A tyrosine on one helix of the target, an HdeA/HdeB family protein from unclassified Variovorax, sits at the center of this binding site, where two helices of a 64-residue minibinder meet it. Every structure and outcome described here is a computed prediction, and none comes from experiment.

Target sequence: MTHPHLFAAAVLAITLLTTGAANAAIAPGDDVVVGIATDDDSCDRWVAARAANRDATRRVDEYLTVTWMQGYLSGANMTHAYADPKTAVALPSAVRISAWLDKACKDEPRTPMFFLADKLMKELQKRP

Starting binder: MTKEEIMKMKSLFNMVALSGSPKQQAIAARALAIFERYEKKGHLSKSEEEELFDLMDELMEEMN

The two are predicted to dock like this:
Amino acid sequence: MTHPHLFAAAVLAITLLTTGAANAAIAPGDDVVVGIATDDDSCDRWVAARAANRDATRRVDEYLTVTWMQGYLSGANMTHAYADPKTAVALPSAVRISAWLDKACKDEPRTPMFFLADKLMKELQKRP
Amino acid sequence: MTKEEIMKMKSLFNMVALSGSPKQQAIAARALAIFERYEKKGHLSKSEEEELFDLMDELMEEMN
Repeated sequence: MTHPHLFAAAVLAITLLTTGAANAAIAPGDDVVVGIATDDDSCDRWVAARAANRDATRRVDEYLTVTWMQGYLSGANMTHAYADPKTAVALPSAVRISAWLDKACKDEPRTPMFFLADKLMKELQKRP
Repeated sequence: MTKEEIMKMKSLFNMVALSGSPKQQAIAARALAIFERYEKKGHLSKSEEEELFDLMDELMEEMN
């Protein structure tokens, strides 16, 4: 009696029980007020946000980009300081982050904000 | 300001009111009072729009 059909059915049932991971934590259709984690969250968007003085959407985008950068840097800093308090760095002000982004985006106009946040953190860690 | 712009700015100040520093929360409270009046009367005056943009400037300065 070699009927492995019960075994094969059990294996298929197990594979079907994989929970749908929330792979779409932020999907294109989601109501994301802060567009930081989108495909178009790059230097082009930052430059456009910096140019507009009386466009409320662009002023919101500017604020949210800088706030997101501060959150990223704070999280990275906390991780380092938890492991070794001597590695904590002073976090830059919003004005300094904005000026830094203006310069970085001139050199890399299509670079995503995520990569710039990491680059800035590494630069801060090298400062005396 | 369009209705979409108003909704976006209101959402920002709601976030600030929940998670900001005490100074930032005070700025947000002033902006949210303007939006409460907007919701009752259905429009923003030009002086109210100017005040909202001035509050955005204040908010950016308090991020330091």

Each candidate edits the working design, meaning the best binder so far.

## Candidate 1

Binder Glu5 and Lys8 touch target Ala56 and Thr57 respectively, while binder Met56 and Asp57 engage target Arg59. What do E5D, K8E, M56I and D57K do together?

The candidate ranks far lower, with no reliable placement on the target. Turning the Arg59 salt bridge into repulsion is a plausible cause, though no edit is isolated.

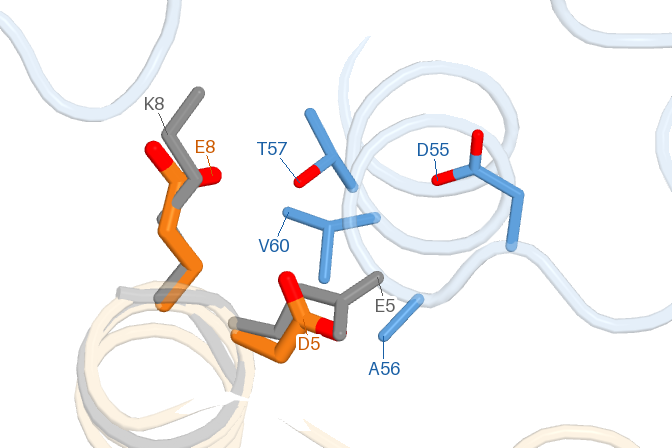
K8E and E5D near target Asp55, Ala56 and Thr57, overlaid on the earlier pose, with old side chains gray, new ones orange and target residues blue. Each close-up shows one of several predicted models, with close polar atoms joined by dashes; only those that persist from model to model count as bonds in the text.

## Candidate 2

Binder Leu12 touches target Val60 and Tyr63, binder Phe53 covers target Arg54 through Ala56 plus Arg59, and binder Asp57 pairs with that same Arg59. How do L12F, F53Q and D57N fare?

They rank far lower, and the complex becomes uncertain. Losing a ring and a charge beside target Arg59 may contribute, as may crowding at binder position 12.

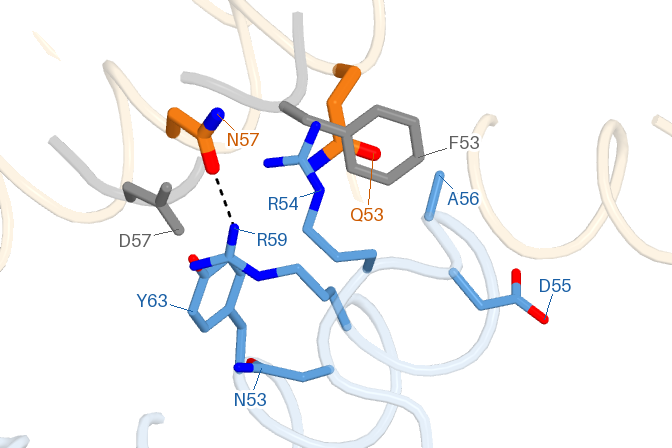
F53Q and D57N beside target Arg54, Asp55 and Arg59.

## Candidate 3

What happens when L12M alone replaces the first-helix leucine lying against target Val60 and Tyr63?

The candidate ranks higher and becomes the working design. Binder Met12 keeps both partners, perhaps fitting them more comfortably, and distant binder Asn64 gains a hydrogen bond to the backbone of target Val95.

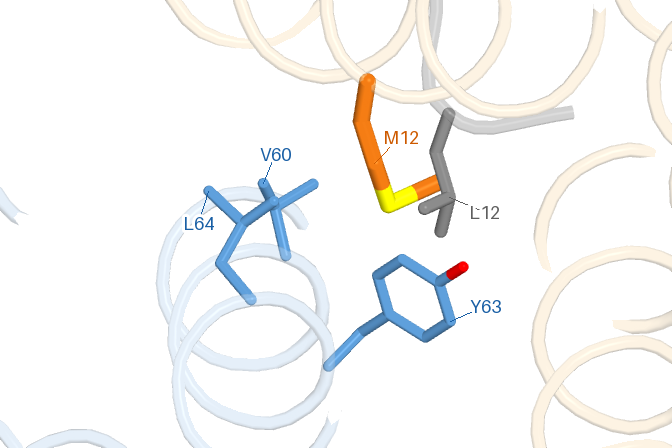
L12M beside target Val60, Tyr63 and Leu64.

## Candidate 4

The binder's terminal Asn64 touches target Ser93 and hydrogen-bonds to the target backbone at Ala94 and Val95. What does N64D do?

It ranks higher and is carried forward. Binder Asp64 gives up the Val95 bond but keeps the other contacts, rests against target Ala94 and hydrogen-bonds to target Gln70. A carboxylate, being a strong acceptor, probably suits these neighboring donors.

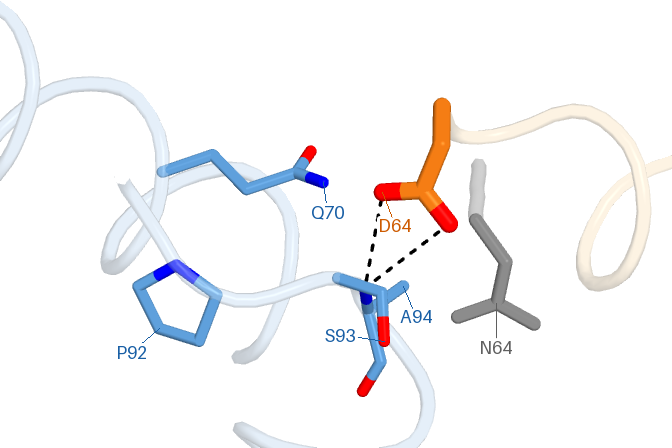
N64D near target Gln70, Ser93 and Ala94, with the old binder overlaid on the new pose.

## Candidate 5

Binder Met1 grazes target Ala56, binder Lys10 has no steady partner, and binder Leu59 and Asp64 meet target Tyr63 and Gln70 respectively. What follows from M1F, K10H, L59I and D64Q?

The design ranks far lower and cannot be placed with confidence. Neutral, longer glutamine may disrupt the terminal hydrogen bonds, although the other edits could also matter.

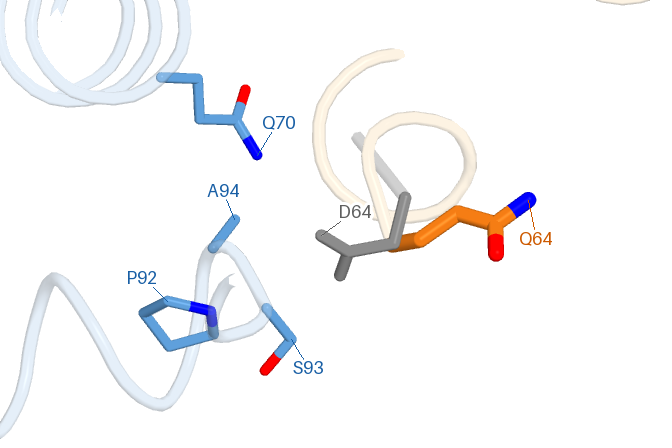
D64Q beside target Gln70, Ser93 and Ala94.

## Candidate 6

Binder Glu5 lies near the like-charged target Asp55, while binder Lys10 and Asn14 lack steady contacts. Where do E5K, K10I and N14Y rank?

They rank far lower. Binder Lys5 forms a salt bridge with target Asp55 and binder Tyr14 reaches target Phe7, but binder Met9 loses target Val60. That central hydrophobic contact may outweigh gains at the edge.

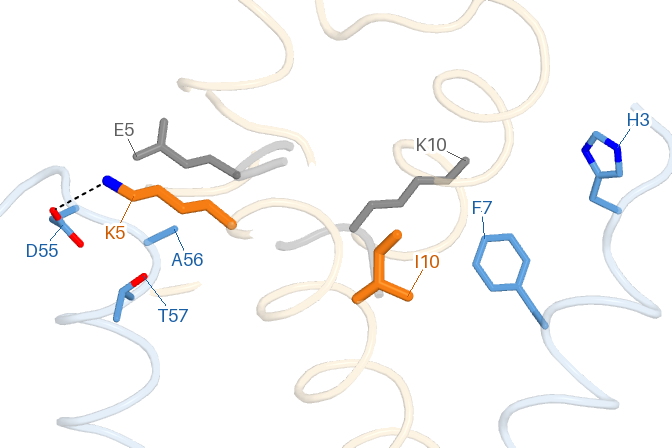
E5K and K10I with target Phe7, Asp55 and Ala56.

## Candidate 7

Binder Asp64 hydrogen-bonds to target Gln70 and Ala94. What is the effect of D64A?

The candidate ranks lower. Alanine only brushes target Gln70 and Ser93, and binder Met9 loses target Val60. A new backbone hydrogen bond between binder Met63 and target Ala94 apparently cannot replace the carboxylate's bonds.

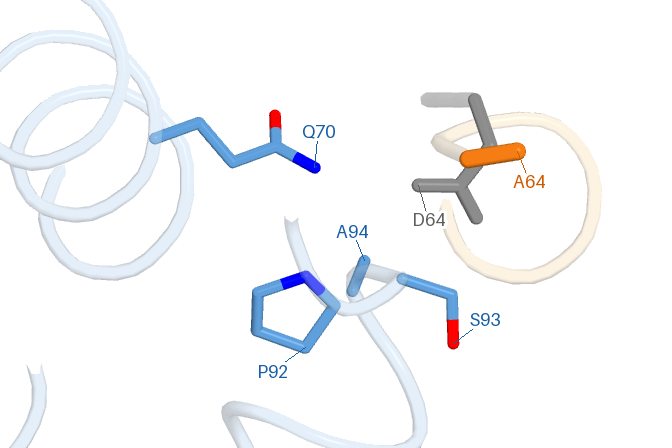
D64A beside target Gln70, Ser93 and Ala94.

## Candidate 8

Binder Ser11 has no steady partner, binder Phe53 covers the target's Arg54 loop, and binder Met63 nestles among target Tyr63, Val66, Thr67 and Ala94. How do S11G, F53A and M63L compare?

Together they rank lower. Binder Ala53 scarcely reaches the loop, and binder Leu63 loses target Thr67 and a backbone hydrogen bond to target Gln70. Reduced packing may be responsible, and glycine may also loosen the first helix.

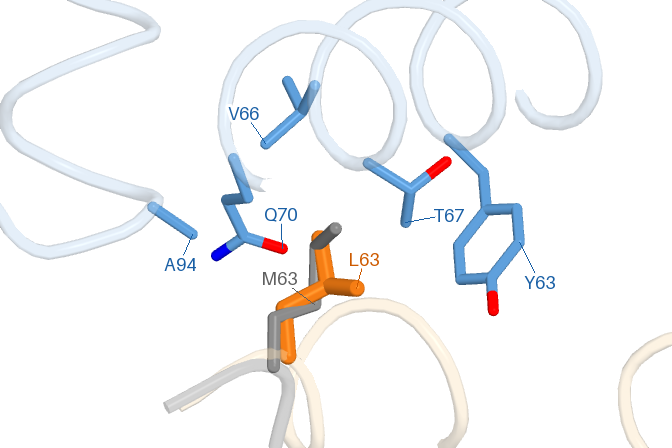
M63L among target Tyr63, Val66, Thr67 and Ala94.

## Candidate 9

Binder Glu5, Leu59 and Asp64 contact target Ala56, Tyr63 and Gln70 respectively. What comes of E5D, L59Y and D64M?

This combination ranks far lower, without a dependable bound arrangement. Methionine cannot reproduce aspartate's hydrogen bonds, and the added tyrosine might crowd the target's own.

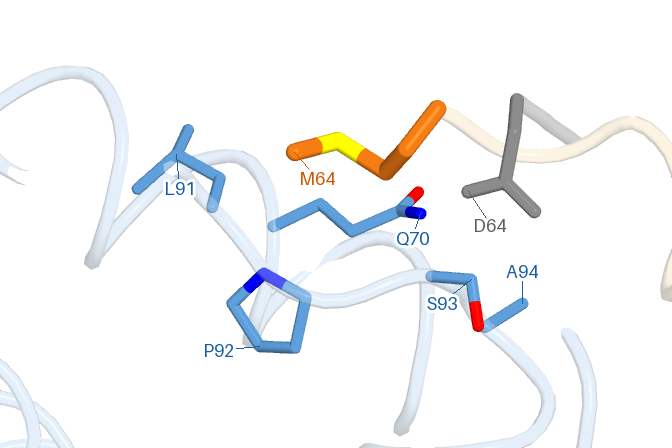
D64M near target Gln70, Ser93 and Ala94.

## Candidate 10

Binder Glu5 and Phe53 both touch target Ala56, whereas binder Lys10 and Glu39 make no steady contact. What do E5K, K10R, E39K and F53Y bring?

The result ranks far lower. Its position on the target is too uncertain for contacts to explain why.

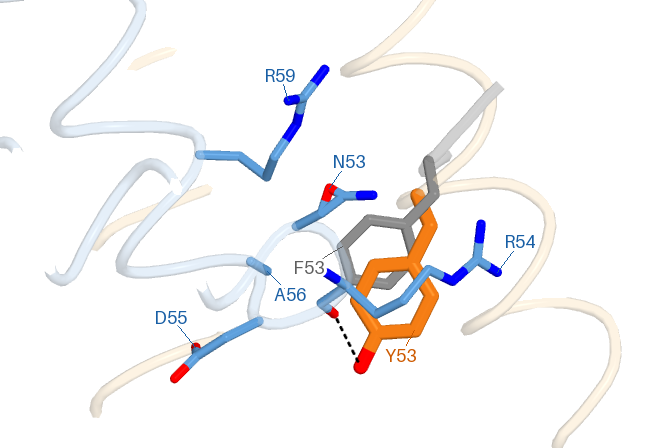
F53Y beside target Arg54, Ala56 and Arg59.

## Candidate 11

Binder Leu18, on the first helix, has no lasting contact with the target. How does L18M fare?

It ranks about the same and is not kept. Methionine finds no partner either, so the position probably lies outside the interface.

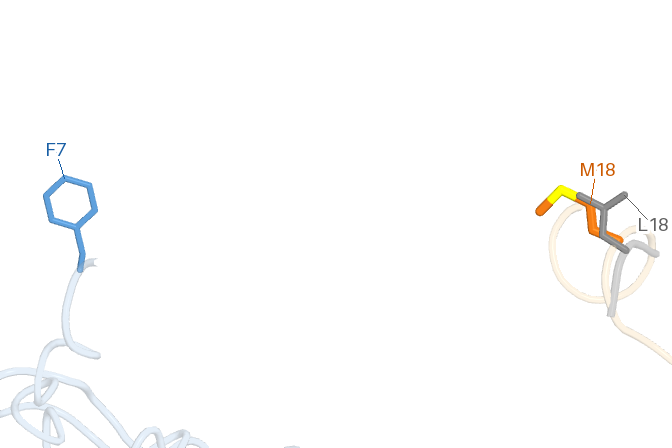
L18M with target Phe7.

## Candidate 12

Binder Met1 only skims target Ala56. What does M1R do?

The edit ranks lower. Arginine hydrogen-bonds to the backbone of target Arg54, but binder Glu5 loses target Ala56. An exposed bond from a flexible chain end may be worth little, since water competes for it.

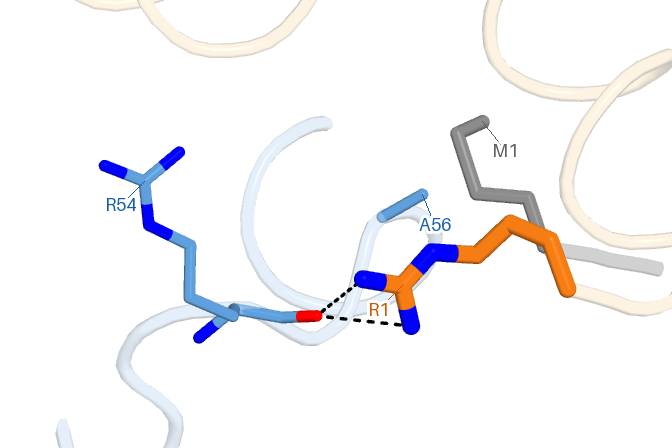
M1R near target Arg54 and Ala56.

## Candidate 13

Binder Glu5 touches target Ala56, binder Val16 and, faintly, Met15 meet target Tyr63, and binder Asp64 bonds to target Gln70. Where do E5R, M15I, V16I and D64L land?

They rank far lower, and no trustworthy complex emerges. Losing the terminal aspartate is a likely contributor, since D64A alone also ranks lower.

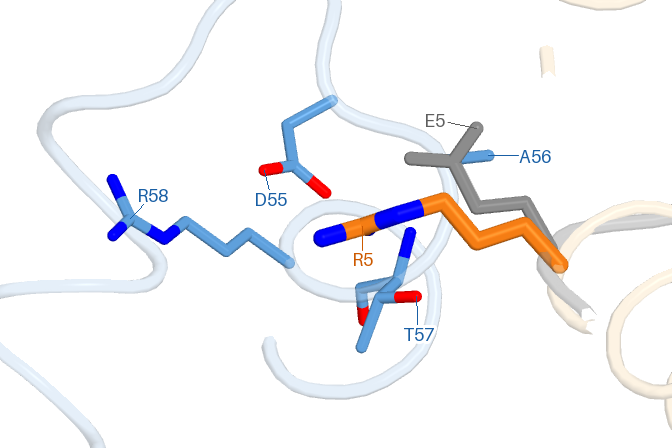
E5R near target Asp55, Ala56 and Arg58, overlaid on the earlier pose.

## Candidate 14

What happens when M63R replaces the methionine seated among target Tyr63, Val66, Thr67 and Ala94?

This single edit ranks far lower. Arginine keeps much of the packing and hydrogen-bonds to target Thr67 and the backbone of target Tyr63, but the bond to target Gln70 disappears. Burying a charge in this largely nonpolar patch probably costs more than the new bonds return.

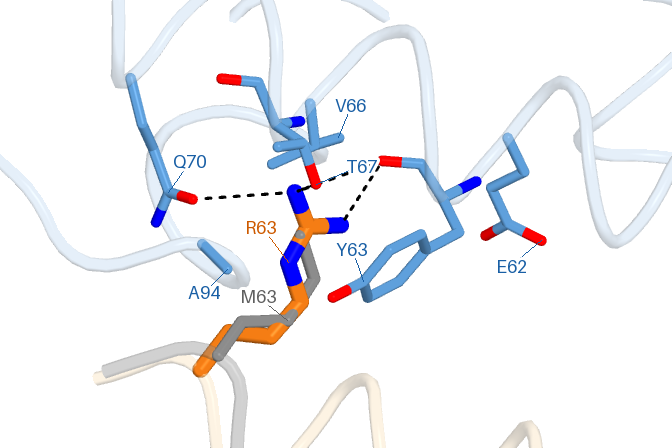
M63R among target Tyr63, Val66, Thr67 and Ala94.

## Candidate 15

Binder Lys10 lacks a steady partner, binder Phe53 and Asp57 engage target Arg59, and binder Met63 occupies the patch by target Val66. How do K10M, F53N, D57M and M63F rank?

They rank far lower, leaving the binding geometry unresolved. Removing the Arg59 salt bridge and putting a rigid ring in methionine's place are both possible causes.

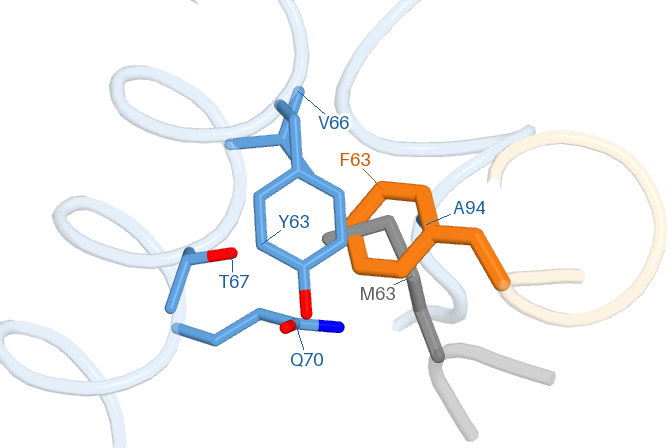
M63F among target Tyr63, Val66 and Thr67.

## Candidate 16

Binder Met9 touches target Ala56 and Val60, binder Met56 leans on target Arg59, and binder Glu49 and Glu61 have no steady partners. What results from M9V, E49N, M56A and E61A?

The candidate ranks higher, and all four edits join the working design. Binder Val9 meets target Thr57 and Val60, binder Ala56 still reaches target Arg59, and binder Asn49 grazes target Ala56. Binder Met12 gains target Leu64, while binder Glu5 moves away from target Asp55. Smaller side chains may let the helices settle closer, though no single edit can be credited.

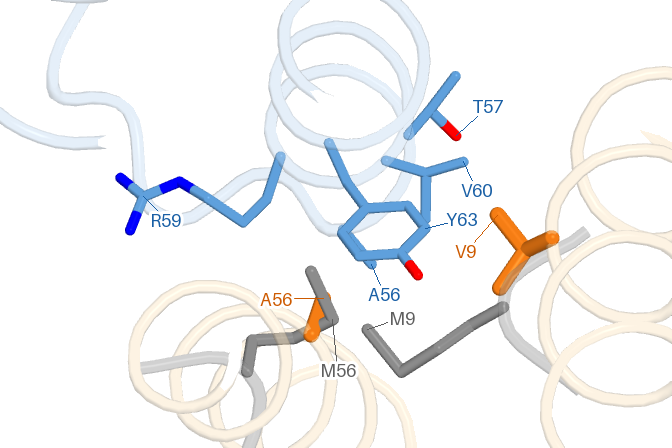
M9V and M56A near target Thr57, Arg59 and Val60.

## Candidate 17

Binder Met12 touches target Val60, Tyr63 and Leu64, binder Met15 now has no steady contact, and binder Phe53 covers the target's Arg54 loop. What do M12V, M15N and F53A do?

They rank higher and are kept. Binder Val12 retains the same partners, binder Asn15 has none, and binder Ala53 sits against target Arg54, Asp55 and Arg59. Binder Asn49 gains a hydrogen bond to the backbone of target Ala56. F53A also appears in the lower-ranking candidate 8, so its effect may depend on smaller neighbors allowing a close approach.

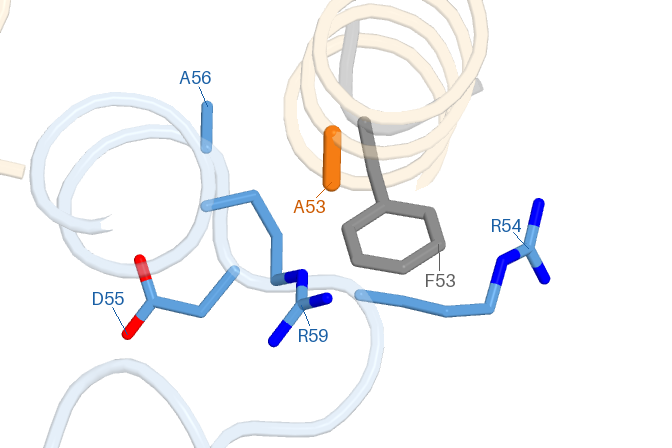
F53A beside target Arg54, Asp55 and Arg59.

## What this target wants

Candidate 17 is the best design overall, ranking far higher than the start, with a confidently predicted interface. It carries M9V, L12V, M15N, E49N, F53A, M56A, E61A and N64D.

Final binder: MTKEEIMKVKSVFNNVALSGSPKQQAIAARALAIFERYEKKGHLSKSENEELADLADELMAEMD

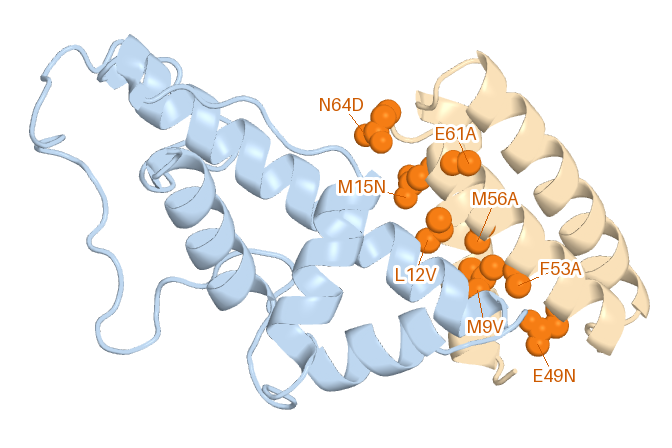
The final complex, with the target pale blue, the binder pale orange and side chains that differ from the start as orange spheres.

The predictions favor a nonpolar face over target Val60 and Tyr63, supplied by binder Val9, Val12, Val16, Leu59 and Met60. Compact residues at binder positions 9, 12, 53 and 56 do well in combination. Single edits give the clearest evidence at the binder's tail, favoring methionine over arginine at 63 and aspartate at 64 for hydrogen bonds to target Gln70 and Ala94.

Around this core, the favored design pairs binder Glu50 and Asp54 with target Arg54, binder Asp57 with target Arg59, and binder Lys8 with target Asp61, though none of these salt bridges is tested alone. The predictions argue against burying a charge at binder position 63, removing the terminal aspartate, or trading central packing for polar contacts at the rim.